# Redesigning an Antibody Interface Around a Tyrosine Loop

The target is a DUF3757 domain-containing protein from the bacterium *Rouxiella aceris*. The binder is an antibody Fv, with a heavy chain (HC) and a light chain (LC), each numbered sequentially from its first residue.

Target: MNKTTSFILLTVLLSPAVWAASCPSVTSVQKGCDEGDCKKISFEDENGKWAGSQSGLISRDINHFLQATRVKMYGGEGINCTYKTQGDGRVNISFLGKEDKLYSFKLSDKWLDQQDDIAICTATSHTHCSFEPKIAE

Starting design: VH: QVKLVESGGGVVQPGRSLRLSCEASGFTFSDSHMHWVRQAPGKGLEWVAVIYPDGNNIYYADSVKGRFTISRDNSKNTVFMQMDSLRAEDTAVYYCHRDTPTRLKLTSYWGQGTLVTVSS VL: DIQMTQSPSTLSASVGDRVTITCRASQFIMDMVAWYQQKPGKAPKLLIYKADSLESGVPSRFSGSGSETHFTLTISSLQPDDVATYYCQEYFSNRPTFGQGTKVEIK

Co-folded model of the target and the binder:
Amino acid sequence: MNKTTSFILLTVLLSPAVWAASCPSVTSVQKGCDEGDCKKISFEDENGKWAGSQSGLISRDINHFLQATRVKMYGGEGINCTYKTQGDGRVNISFLGKEDKLYSFKLSDKWLDQQDDIAICTATSHTHCSFEPKIAE
Amino acid sequence: QVKLVESGGGVVQPGRSLRLSCEASGFTFSDSHMHWVRQAPGKGLEWVAVIYPDGNNIYYADSVKGRFTISRDNSKNTVFMQMDSLRAEDTAVYYCHRDTPTRLKLTSYWGQGTLVTVSS
Amino acid sequence: DIQMTQSPSTLSASVGDRVTITCRASQFIMDMVAWYQQKPGKAPKLLIYKADSLESGVPSRFSGSGSETHFTLTISSLQPDDVATYYCQEYFSNRPTFGQGTKVEIK
């Protein structure tokens, strides 16, 4: 009358964390406006610090994301995110990261290579232009 | 304290060669970008060359490309510049310059300079 | 290569005057501009980095501003110790270029 009971050990499968960053939402950029006319912008999100400024017509109303740009620069690479404001106004926000280091970037296949080691990603959604930051060596 | 000491300057005739050295101390040399910057008498600063910490990324000003060679020996904390086919317009004080840029900061240190005079 | 056009070439002002030096980049360089002071017979000394960040030990009368392509160095109240030549430098590219320099004199 004694049946051997098999214990099935349930192992929790831990997936490796997949890290992907993208340009900030309009809401995050808006919250980063300085107290004055929003000519300067700075903030931090889950990917790290961001900072930038407006050009053209200065407005506190940031409308929508336009494009992301990866550029080759001294000691590493830069990511710049461009947003439309009002009229000819633009916001340009640069990735600063979690650490005060220089970065390089692994780009998703949504990015298009251009001349002079520039890559561009144009999309209606800021999350479409994803990238993975790496500390430059 | 950070110290950069250049040597190897002197007077030479056009077409001849010189080798400059810059010995560094007071910082982690193997983490530093090292530059040469020159200044002709009475003129402004002119960037000449950079070598990255790993020695594999090297860039030159067009005015010296093909004639000058920057190199480094991390075991000796020393950066070099071999200057070949010297011309009168290469006459300048040559500064060794160290920087360590990040996105938020720039560290910058200069040597005292060494004078190179190219004349007939 | 990036061209850094610095103006004026020479500036003469009185002690206490506000002095402004400008530097224009031929392309977008973010905020990657440094300003240096050089006195005769000496190596350059860093004053400002990242366009507007004051280097440690530099007097607070020095300030920087600008972004993208247009940058300024300001001395709010010129002192005799500020007689020197001033240079901007872009450090955005791997071939960092200096401006032509501005010689500042006391009248």
């Amino acid at each position: 009358m004694n049946k051997t009971t098999s214990f099935i050990l349930l192992t929790v499968l831990l997936s490796p964390a997949v890290w992907a960053a993208s340009c900030p939402s309009v809401t995050s950029v808006q919250k980063g406006c300085d107290e004055g006319d929003c000519k300067k912008i700075s903030f931090e999100d889950e990917n790290g610090k961001w900072a930038g400024s407006q050009s053209g017509l200065i407005s506190r109303d940031i409308n929508h994301f336009l494009q992301a740009t990866r550029v080759k620069m001294y000691g590493g690479e830069g990511i710049n995110c461009t947003y439309k404001t009002q009229g000819d106004g633009r916001v340009n926000i640069s990735f600063l990261g979690k650490e005060d280091k220089l970065y390089s970037f692994k780009l998703s296949d949504k990015w298009l290579d251009q001349q002079d080691d520039i890559a561009i990603c144009t999309a209606t959604s800021h999350t479409h232009c994803s990238f993975e930051p790496k500390i430059a060596e | 304290q950070v110290k950069l000491v250049e040597s190897g300057g002197g007077v030479v005739q056009p077409g001849r060669s010189l080798r400059l050295s810059c010995e560094a101390s007071g910082f982690t040399f193997s983490d530093s970008h090292m530059h040469w910057v020159r200044q002709a008498p009475g003129k402004g600063l002119e960037w000449v060359a950079v070598i990255y910490p790993d020695g594999n990324n090297i860039y030159y000003a067009d005015s010296v490309k093909g004639r000058f060679t920057i190199s480094r020996d991390n075991s000796k904390n020393t950066v070099f510049m071999q200057m070949d086919s010297l011309r009168a317009e290469d006459t300048a004080v040559y500064y060794c310059h160290r920087d360590t840029p990040t996105r938020l900061k720039l560290t910058s240190y200069w040597g005292q300079g060494t004078l190179v005079t190219v004349s007939s | 290569d990036i061209q850094m056009t610095q103006s004026p070439s020479t500036l003469s002002a009185s002690v206490g005057d506000r002095v402004t030096i400008t530097c224009r980049a031929s392309q977008f360089i973010m905020d990657m501009v440094a300003w240096y002071q050089q006195k005769p017979g000496k190596a350059p000394k860093l004053l400002i980095y990242k366009a507007d960040s004051l280097e440690s030990g530099v007097p607070s009368r020095f300030s920087g501003s600008g972004s993208e392509t247009h940058f300024t160095l300001t001395i709010s109240s010129l002192q005799p110790d500020d007689v020197a030549t001033y240079y901007c430098q872009e450090y955005f590219s791997n071939r960092p270029t200096f401006g032509q320099g501005t010689k500042v004199e006391i009248k």

In the starting model, the binder's centre of attention is Y74, a target loop residue next to G75. From the heavy chain, H33, H35, Y52, D99 and P101 all pack on it, and H35 and D99 also hydrogen-bond to it. HC Y52 reaches further, to the backbone of G75. The rest of the third heavy-chain loop turns to target residues L96 and D100. On the light chain, M30, M32 and F92 cover M73, F92 also covers V71, and N94 rests on Y74. At the edge, LC D52 forms a salt bridge with K40 and LC S67 hydrogen-bonds to S53.

Structures and verdicts on binding alike are computed, not measured. Each variant below is compared with the current lead, the best design so far, which at first is the starting design.

## Variant 1: LC N94→F

LC N94 sits in the third light-chain loop and packs on the target's Y74. The edit replaces this modest polar side chain with a large aromatic one.

The LC N94→F variant is predicted to be a much weaker binder than the current lead, which stays as it was. The model offers no trustworthy placement for F94, so its new contacts cannot be read. A plausible reason is size: phenylalanine is bulkier than asparagine, and the surroundings of Y74 are already crowded.

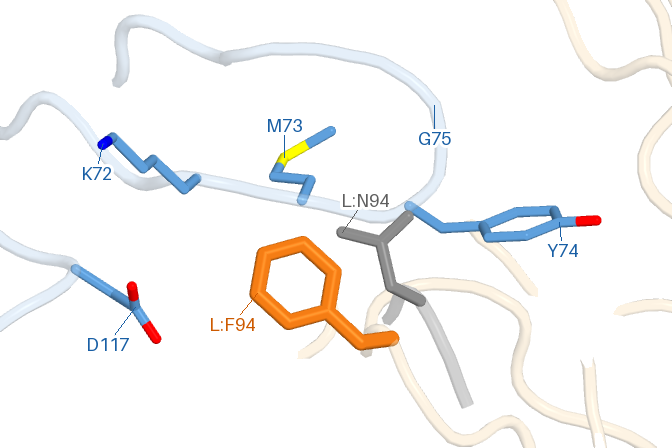
Close-up of LC N94→F near target residues M73, Y74 and G75, with the old side chain in gray, the new one in orange and the target in blue. Here and below, any dashes link polar atoms that lie close in one sampled model; the description keeps to bonds found in a majority of the models.

## Variant 2: LC S93→D

LC S93 is the neighbour of N94 and makes only marginal contact with Y74. The edit puts a larger, negatively charged side chain in place of a small neutral one.

Binding-wise, the LC S93→D variant is predicted to be impaired, and the current lead is kept. Again the modelled placement is too uncertain to give contacts. Aspartate's extra bulk may be unwelcome in a position where serine only grazes the target.

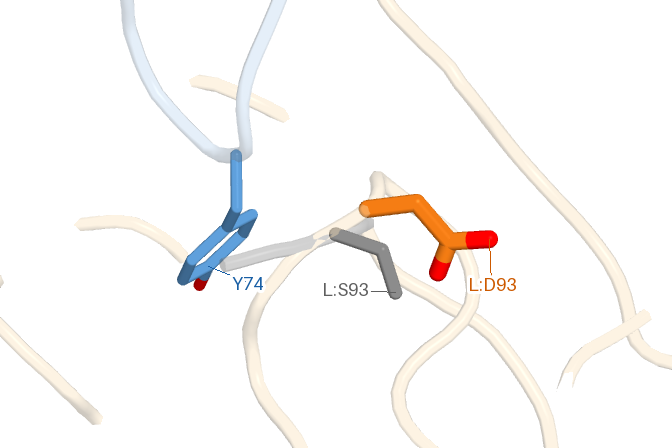
Close-up of LC S93→D beside target residue Y74.

## Variant 3: HC Y52→L + LC F92→W

Two aromatic residues change together. HC Y52, in the second heavy-chain loop, packs on Y74 and G75, and its side chain hydrogen-bonds to the backbone of G75. LC F92 packs on V71 and M73, while its backbone pairs with that of Y74.

Should the binder carry HC Y52→L + LC F92→W, its affinity for the target is predicted to fall sharply. The lead does not change. Neither new residue can be placed with confidence. Leucine cannot form a side-chain hydrogen bond, so the link to G75 is a likely loss, but the pair does not reveal how much each edit contributes.

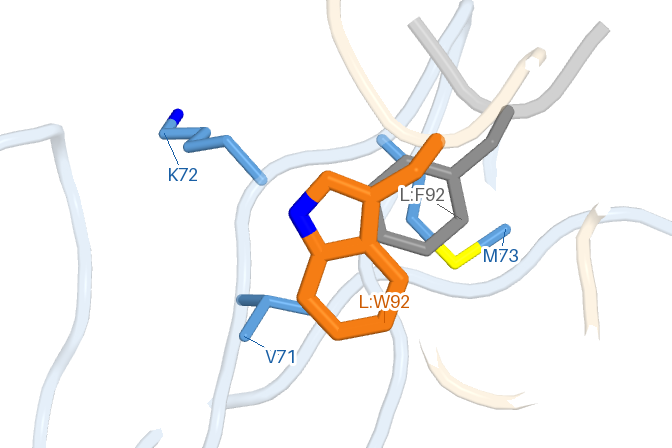
Close-up of LC F92→W near target residues V71, K72 and M73.

## Variant 4: HC K105→D + LC Y91→E

Both residues lie at the fringe of the interface. HC K105 lightly touches the target's D100, and LC Y91 lightly touches Y74. Each edit introduces a negative charge.

The HC K105→D + LC Y91→E variant is predicted to be a much weaker binder than the current lead, which therefore stands. No reliable contacts emerge from the model. One likely problem is like charge, since D105 would bring a second acid towards D100. The share owed to LC E91 is unknown.

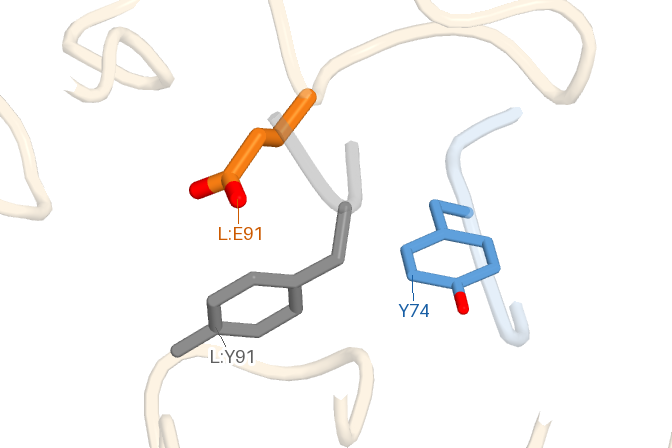
Close-up of LC Y91→E beside target residue Y74.

## Variant 5: HC H33→W

HC H33, in the first heavy-chain loop, packs on Y74. Tryptophan offers a much larger aromatic surface at the same place.

Binding-wise, the HC H33→W variant is predicted to be essentially unchanged, so the edit is not carried forward. W33 does spread out, packing on G75 and L102 as well as Y74. The contacts do not explain why this wider reach brings no predicted gain.

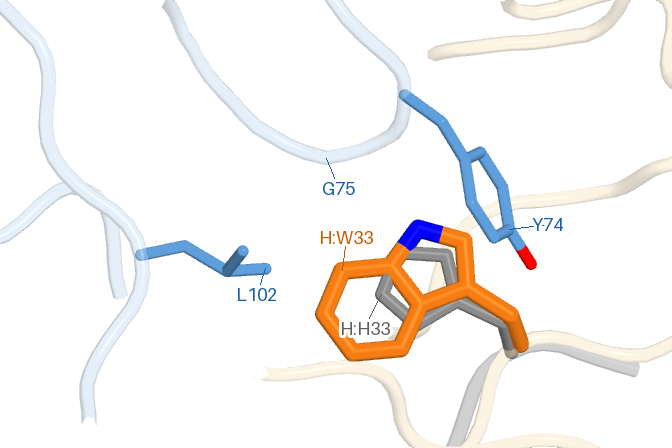
Close-up of HC H33→W near target residues Y74, G75 and L102.

## Variant 6: HC Y52→R + HC L104→P

HC Y52 returns, still packed on Y74 and G75 and bonded to the backbone of G75. With it changes HC L104, in the third heavy-chain loop, which packs on L96 and D100 and hydrogen-bonds to D100 through its own backbone.

Should the binder carry HC Y52→R + HC L104→P, its affinity for the target is predicted to fall sharply, and the lead remains in place. The new side chains have no dependable position. Arginine gives up the aromatic ring that faces Y74, which may be part of the cost, though the proline edit could matter as much.

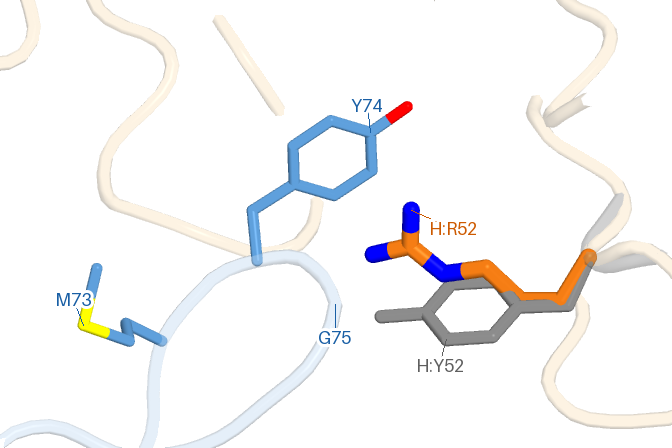
Close-up of HC Y52→R near target residues M73, Y74 and G75, with the variant laid onto the earlier design's pose.

## Variant 7: HC H35→I + HC L104→K

HC H35 packs on Y74 and hydrogen-bonds to it. HC L104 is again the residue against L96 and D100. One edit removes a polar ring, and the other puts a charge on a greasy side chain.

The HC H35→I + HC L104→K variant is predicted to be a much weaker binder than the current lead, which is retained. The model does not settle on a pose worth reading. Isoleucine cannot replace histidine's side-chain hydrogen bond to Y74, a probable loss, but the two edits cannot be told apart.

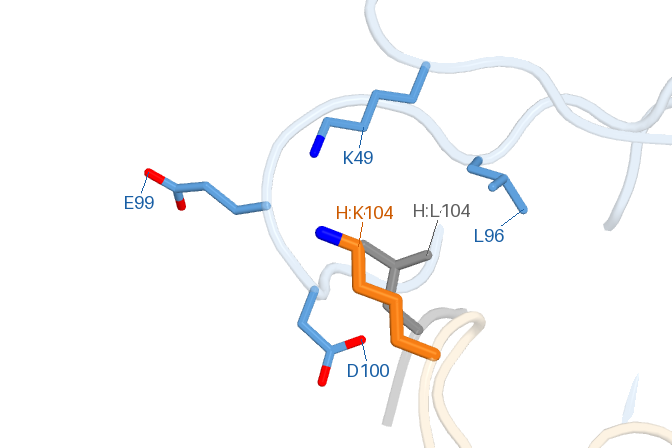
Close-up of HC L104→K near target residues K49, L96, E99 and D100.

## Variant 8: HC R103→V + LC S93→K

HC R103 packs on L96. LC S93 makes its slight contact with Y74. The first edit shortens a long charged side chain, and the second lengthens a small neutral one and charges it.

Binding-wise, the HC R103→V + LC S93→K variant is predicted to be badly impaired. The lead is untouched. No firm contacts can be assigned to either residue. Lysine, like aspartate earlier, is bulkier than serine at LC 93, which may count against it; what valine does remains hidden.

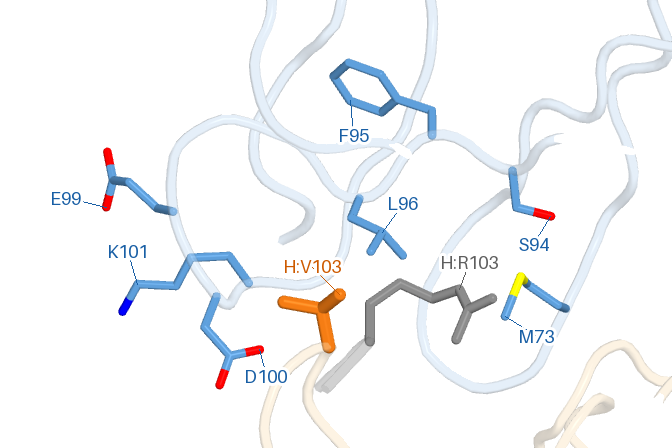
Close-up of HC R103→V near target residues L96, D100 and K101, with the variant laid onto the earlier design's pose.

## Variant 9: HC D99→F + LC F92→N

HC D99, in the third heavy-chain loop, packs on Y74 and hydrogen-bonds to it. LC F92 packs on V71 and M73 and pairs through its backbone with Y74. Here an acid becomes aromatic while an aromatic becomes polar.

Should the binder carry HC D99→F + LC F92→N, its affinity for the target is predicted to hold roughly steady, and the lead keeps its original residues. F99 only grazes Y74. N92 keeps the backbone pairing with Y74, adds one with M73 and still packs on M73, but leaves V71. Around them, HC H33 gains a hydrogen bond to Y74, HC R103 packs on M73 and LC F28 covers V71, while LC S67 lets go of S53. These neighbours may offset what the edits give up.

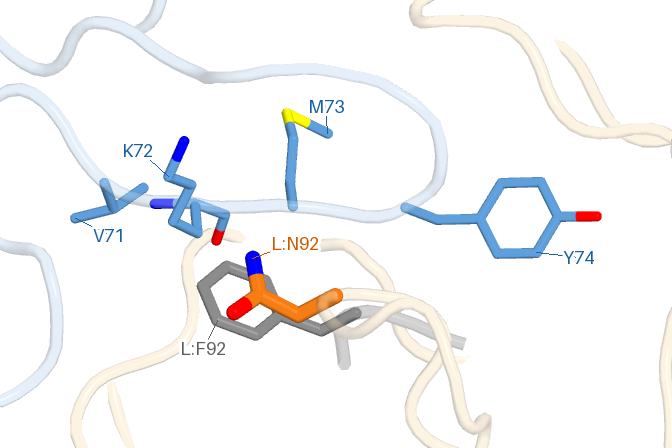
Close-up of LC F92→N near target residues V71, M73 and Y74.

## Variant 10: LC S93→N

LC S93, with its marginal contact to Y74, is now edited alone. Asparagine is larger than serine but, unlike aspartate or lysine, uncharged.

The LC S93→N variant is predicted to be a weaker binder than the current lead, so serine stays. N93 lightly touches M73 as well as Y74. These contacts hardly differ from before and do not explain the drop, though extra size is common to all the replacements tried here.

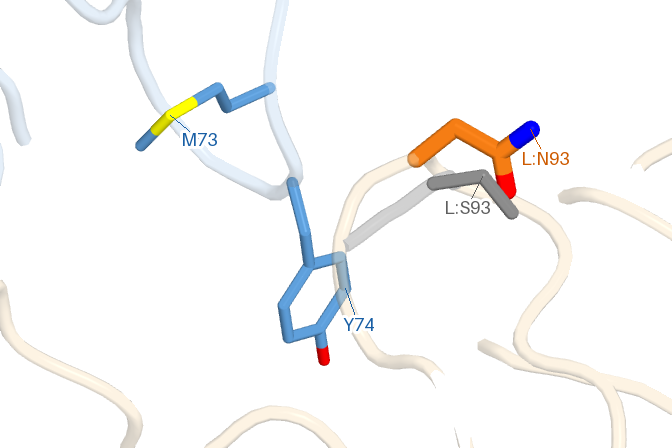
Close-up of LC S93→N near target residues M73 and Y74.

## Variant 11: HC Y52→H

HC Y52 is also edited alone, from its packing on Y74 and G75 and its side-chain bond to the backbone of G75. Histidine keeps an aromatic ring, but a smaller one.

Binding-wise, the HC Y52→H variant is predicted to be impaired, and tyrosine remains in the lead. H52 merely brushes Y74 and loses G75 altogether, and HC H35 no longer packs on Y74. New light-chain contacts, F28 on V71, D52 on K40 and E68 on N92, do not make up the difference. The smaller ring probably cannot fill tyrosine's place.

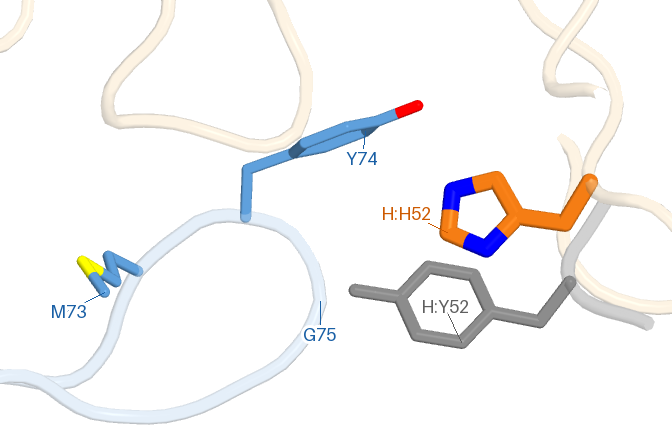
Close-up of HC Y52→H near target residues M73, Y74 and G75.

## Variant 12: HC D99→E

HC D99 packs on Y74 and hydrogen-bonds to it. Glutamate carries the same charge on a slightly longer side chain.

Should the binder carry HC D99→E, its affinity for the target is predicted to fall, leaving the lead with aspartate. E99 now meets Y74 only through a backbone hydrogen bond, although LC M30 gains packing on G78. With charge unchanged, the added length is the likelier culprit. Losing the aspartate's contacts need not always be costly, since D99→F held level alongside LC F92→N.

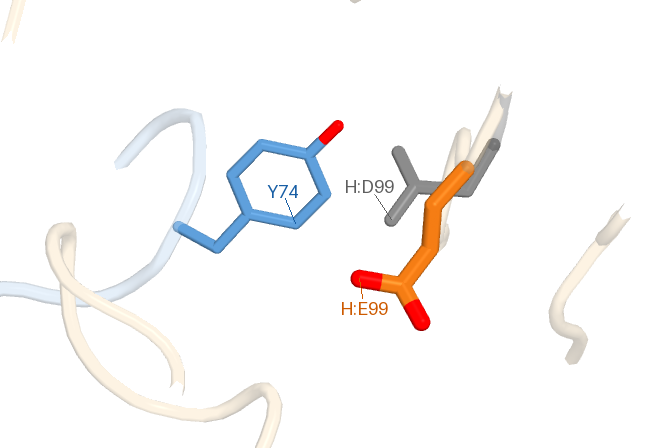
Close-up of HC D99→E beside target residue Y74, with the old binder laid onto the new pose.

## Variant 13: LC M32→K

LC M32, in the first light-chain loop, packs on M73, one greasy side chain against another. Lysine is long and positively charged.

The LC M32→K variant is predicted to be a much stronger binder than the current lead, and K32 is carried forward in the new lead. Yet K32 has no steady contact with the target. Elsewhere, HC P53 packs on E137, HC P101 packs on L102, and the backbone of HC R103 bonds to D100. In exchange, HC L104 leaves L96, LC D52 loses its salt bridge with K40, and LC S67 loses S53. This mixed exchange does not account for so large a gain.

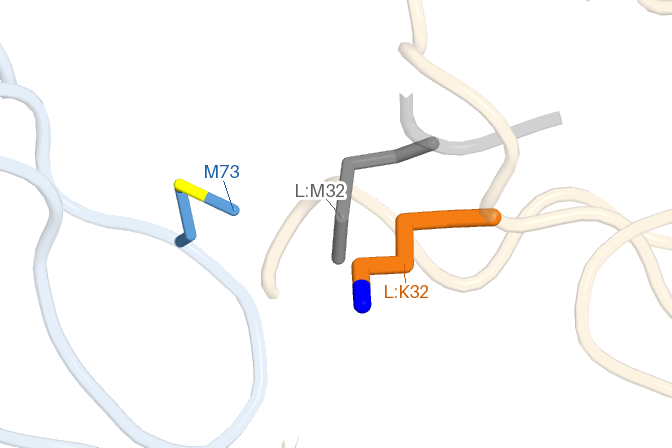
Close-up of LC M32→K beside target residue M73.

## Variant 14: HC L104→M + LC D52→Y

In the current lead, HC L104 packs on D100 and bonds to it through its backbone, while LC D52, in the second light-chain loop, has no steady partner. The edits give one position a longer, flexible hydrophobic side chain and the other a large aromatic one.

Binding-wise, the HC L104→M + LC D52→Y variant is predicted to be improved, and both edits join K32 in the lead. The pose shifts. M104 packs on K49, L96 and D100 and keeps its backbone bond. Y52 on the light chain packs on K40, A51, G52 and S53, and its side chain bonds to the backbone of A51 and G52. HC R103 also reaches the backbone of E77 and packs on Y103. Some contacts go: HC Y52 with G75, P53 with E137, P101 with L102. LC R18 also comes near the like-charged K39. Tyrosine's ring and hydroxyl seem well suited to the small residues it meets, but the gain belongs to the pair.

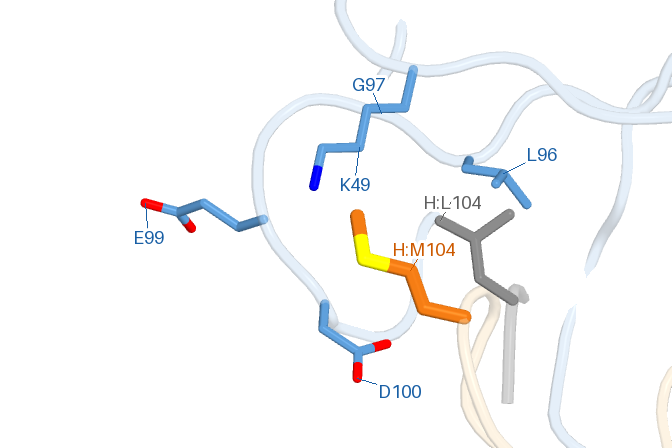
Close-up of HC L104→M near target residues K49, L96, E99 and D100, with the old binder laid onto the new pose.

## Variant 15: HC R103→T

In this lead, HC R103 packs on L96, Y103 and F105. Its side chain bonds to the backbone of E77 and Y103, and its own backbone bonds to D100. Threonine is much shorter and uncharged, but still polar.

Should the binder carry HC R103→T, its affinity for the target is predicted to rise, and T103 enters the lead. Its side chain bonds to the backbone of L96 and K101, its backbone pairs with that of K101, and it still packs on L96 and Y103. HC T102 gains packing on K101 and LC N94 on Y74, while M104 gives up its backbone bond to D100. Removing a positive charge close to K101 may help, with the hydroxyl still able to hydrogen-bond.

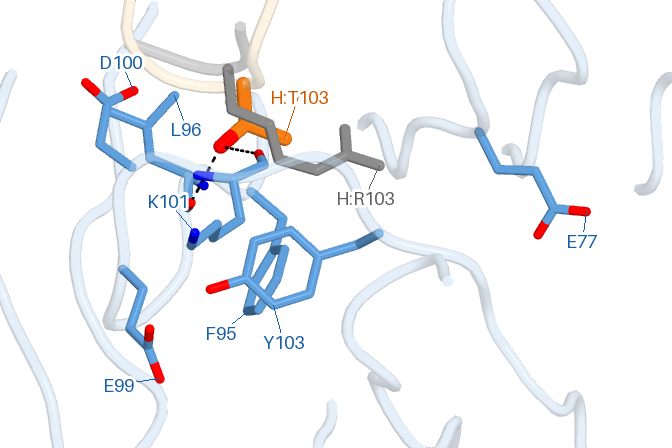
Close-up of HC R103→T near target residues L96, D100, K101 and Y103.

## The final design

The last lead is the best design overall. It carries LC M32→K, LC D52→Y, HC L104→M and HC R103→T, and is predicted to bind far more strongly than the starting design. Whether it binds in reality is unknown.

Final design: VH: QVKLVESGGGVVQPGRSLRLSCEASGFTFSDSHMHWVRQAPGKGLEWVAVIYPDGNNIYYADSVKGRFTISRDNSKNTVFMQMDSLRAEDTAVYYCHRDTPTTMKLTSYWGQGTLVTVSS VL: DIQMTQSPSTLSASVGDRVTITCRASQFIMDKVAWYQQKPGKAPKLLIYKAYSLESGVPSRFSGSGSETHFTLTISSLQPDDVATYYCQEYFSNRPTFGQGTKVEIK

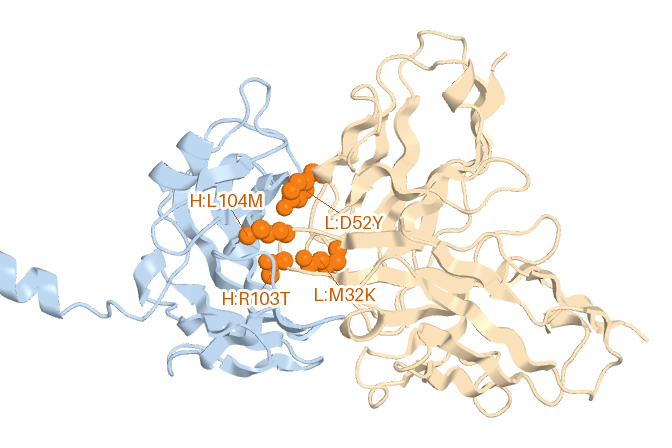
The whole final complex, with the target in pale blue, the binder in pale orange and the side chains that differ from the start as orange spheres.

## What this target wants from a binder

The predictions favor a polar and aromatic cradle around the target's Y74. HC Y52 is its clearest element: histidine alone weakens predicted binding, and leucine and arginine fail in company with other edits. Keep a full tyrosine there. HC H35 offers a hydrogen bond worth preserving, though its only replacement was tested in a pair. HC D99 is better than glutamate, but phenylalanine was tolerated alongside LC F92→N. HC H33 accepts tryptophan without predicted benefit.

Against L96 and D100, the predictions favor an uncharged, flexible hydrophobic side chain at HC 104. Methionine appears in an improved pair, proline and lysine in failed ones. At HC 103, a short side chain that can hydrogen-bond suits the backbone near K101. Valine failed there only beside another edit, so its own effect is open.

On the light chain, keep residue 93 small, since every larger replacement coincides with weaker predicted binding, and avoid a bulky aromatic at 94. Lysine at 32 is strongly favored, for reasons the contacts leave unclear; in the final model it packs on M73. Tyrosine at 52 suits the small residues A51, G52 and S53, with its separate contribution unproven. Finally, be wary of adding negative charge near D100, where an acid at HC 105 formed part of a failed pair.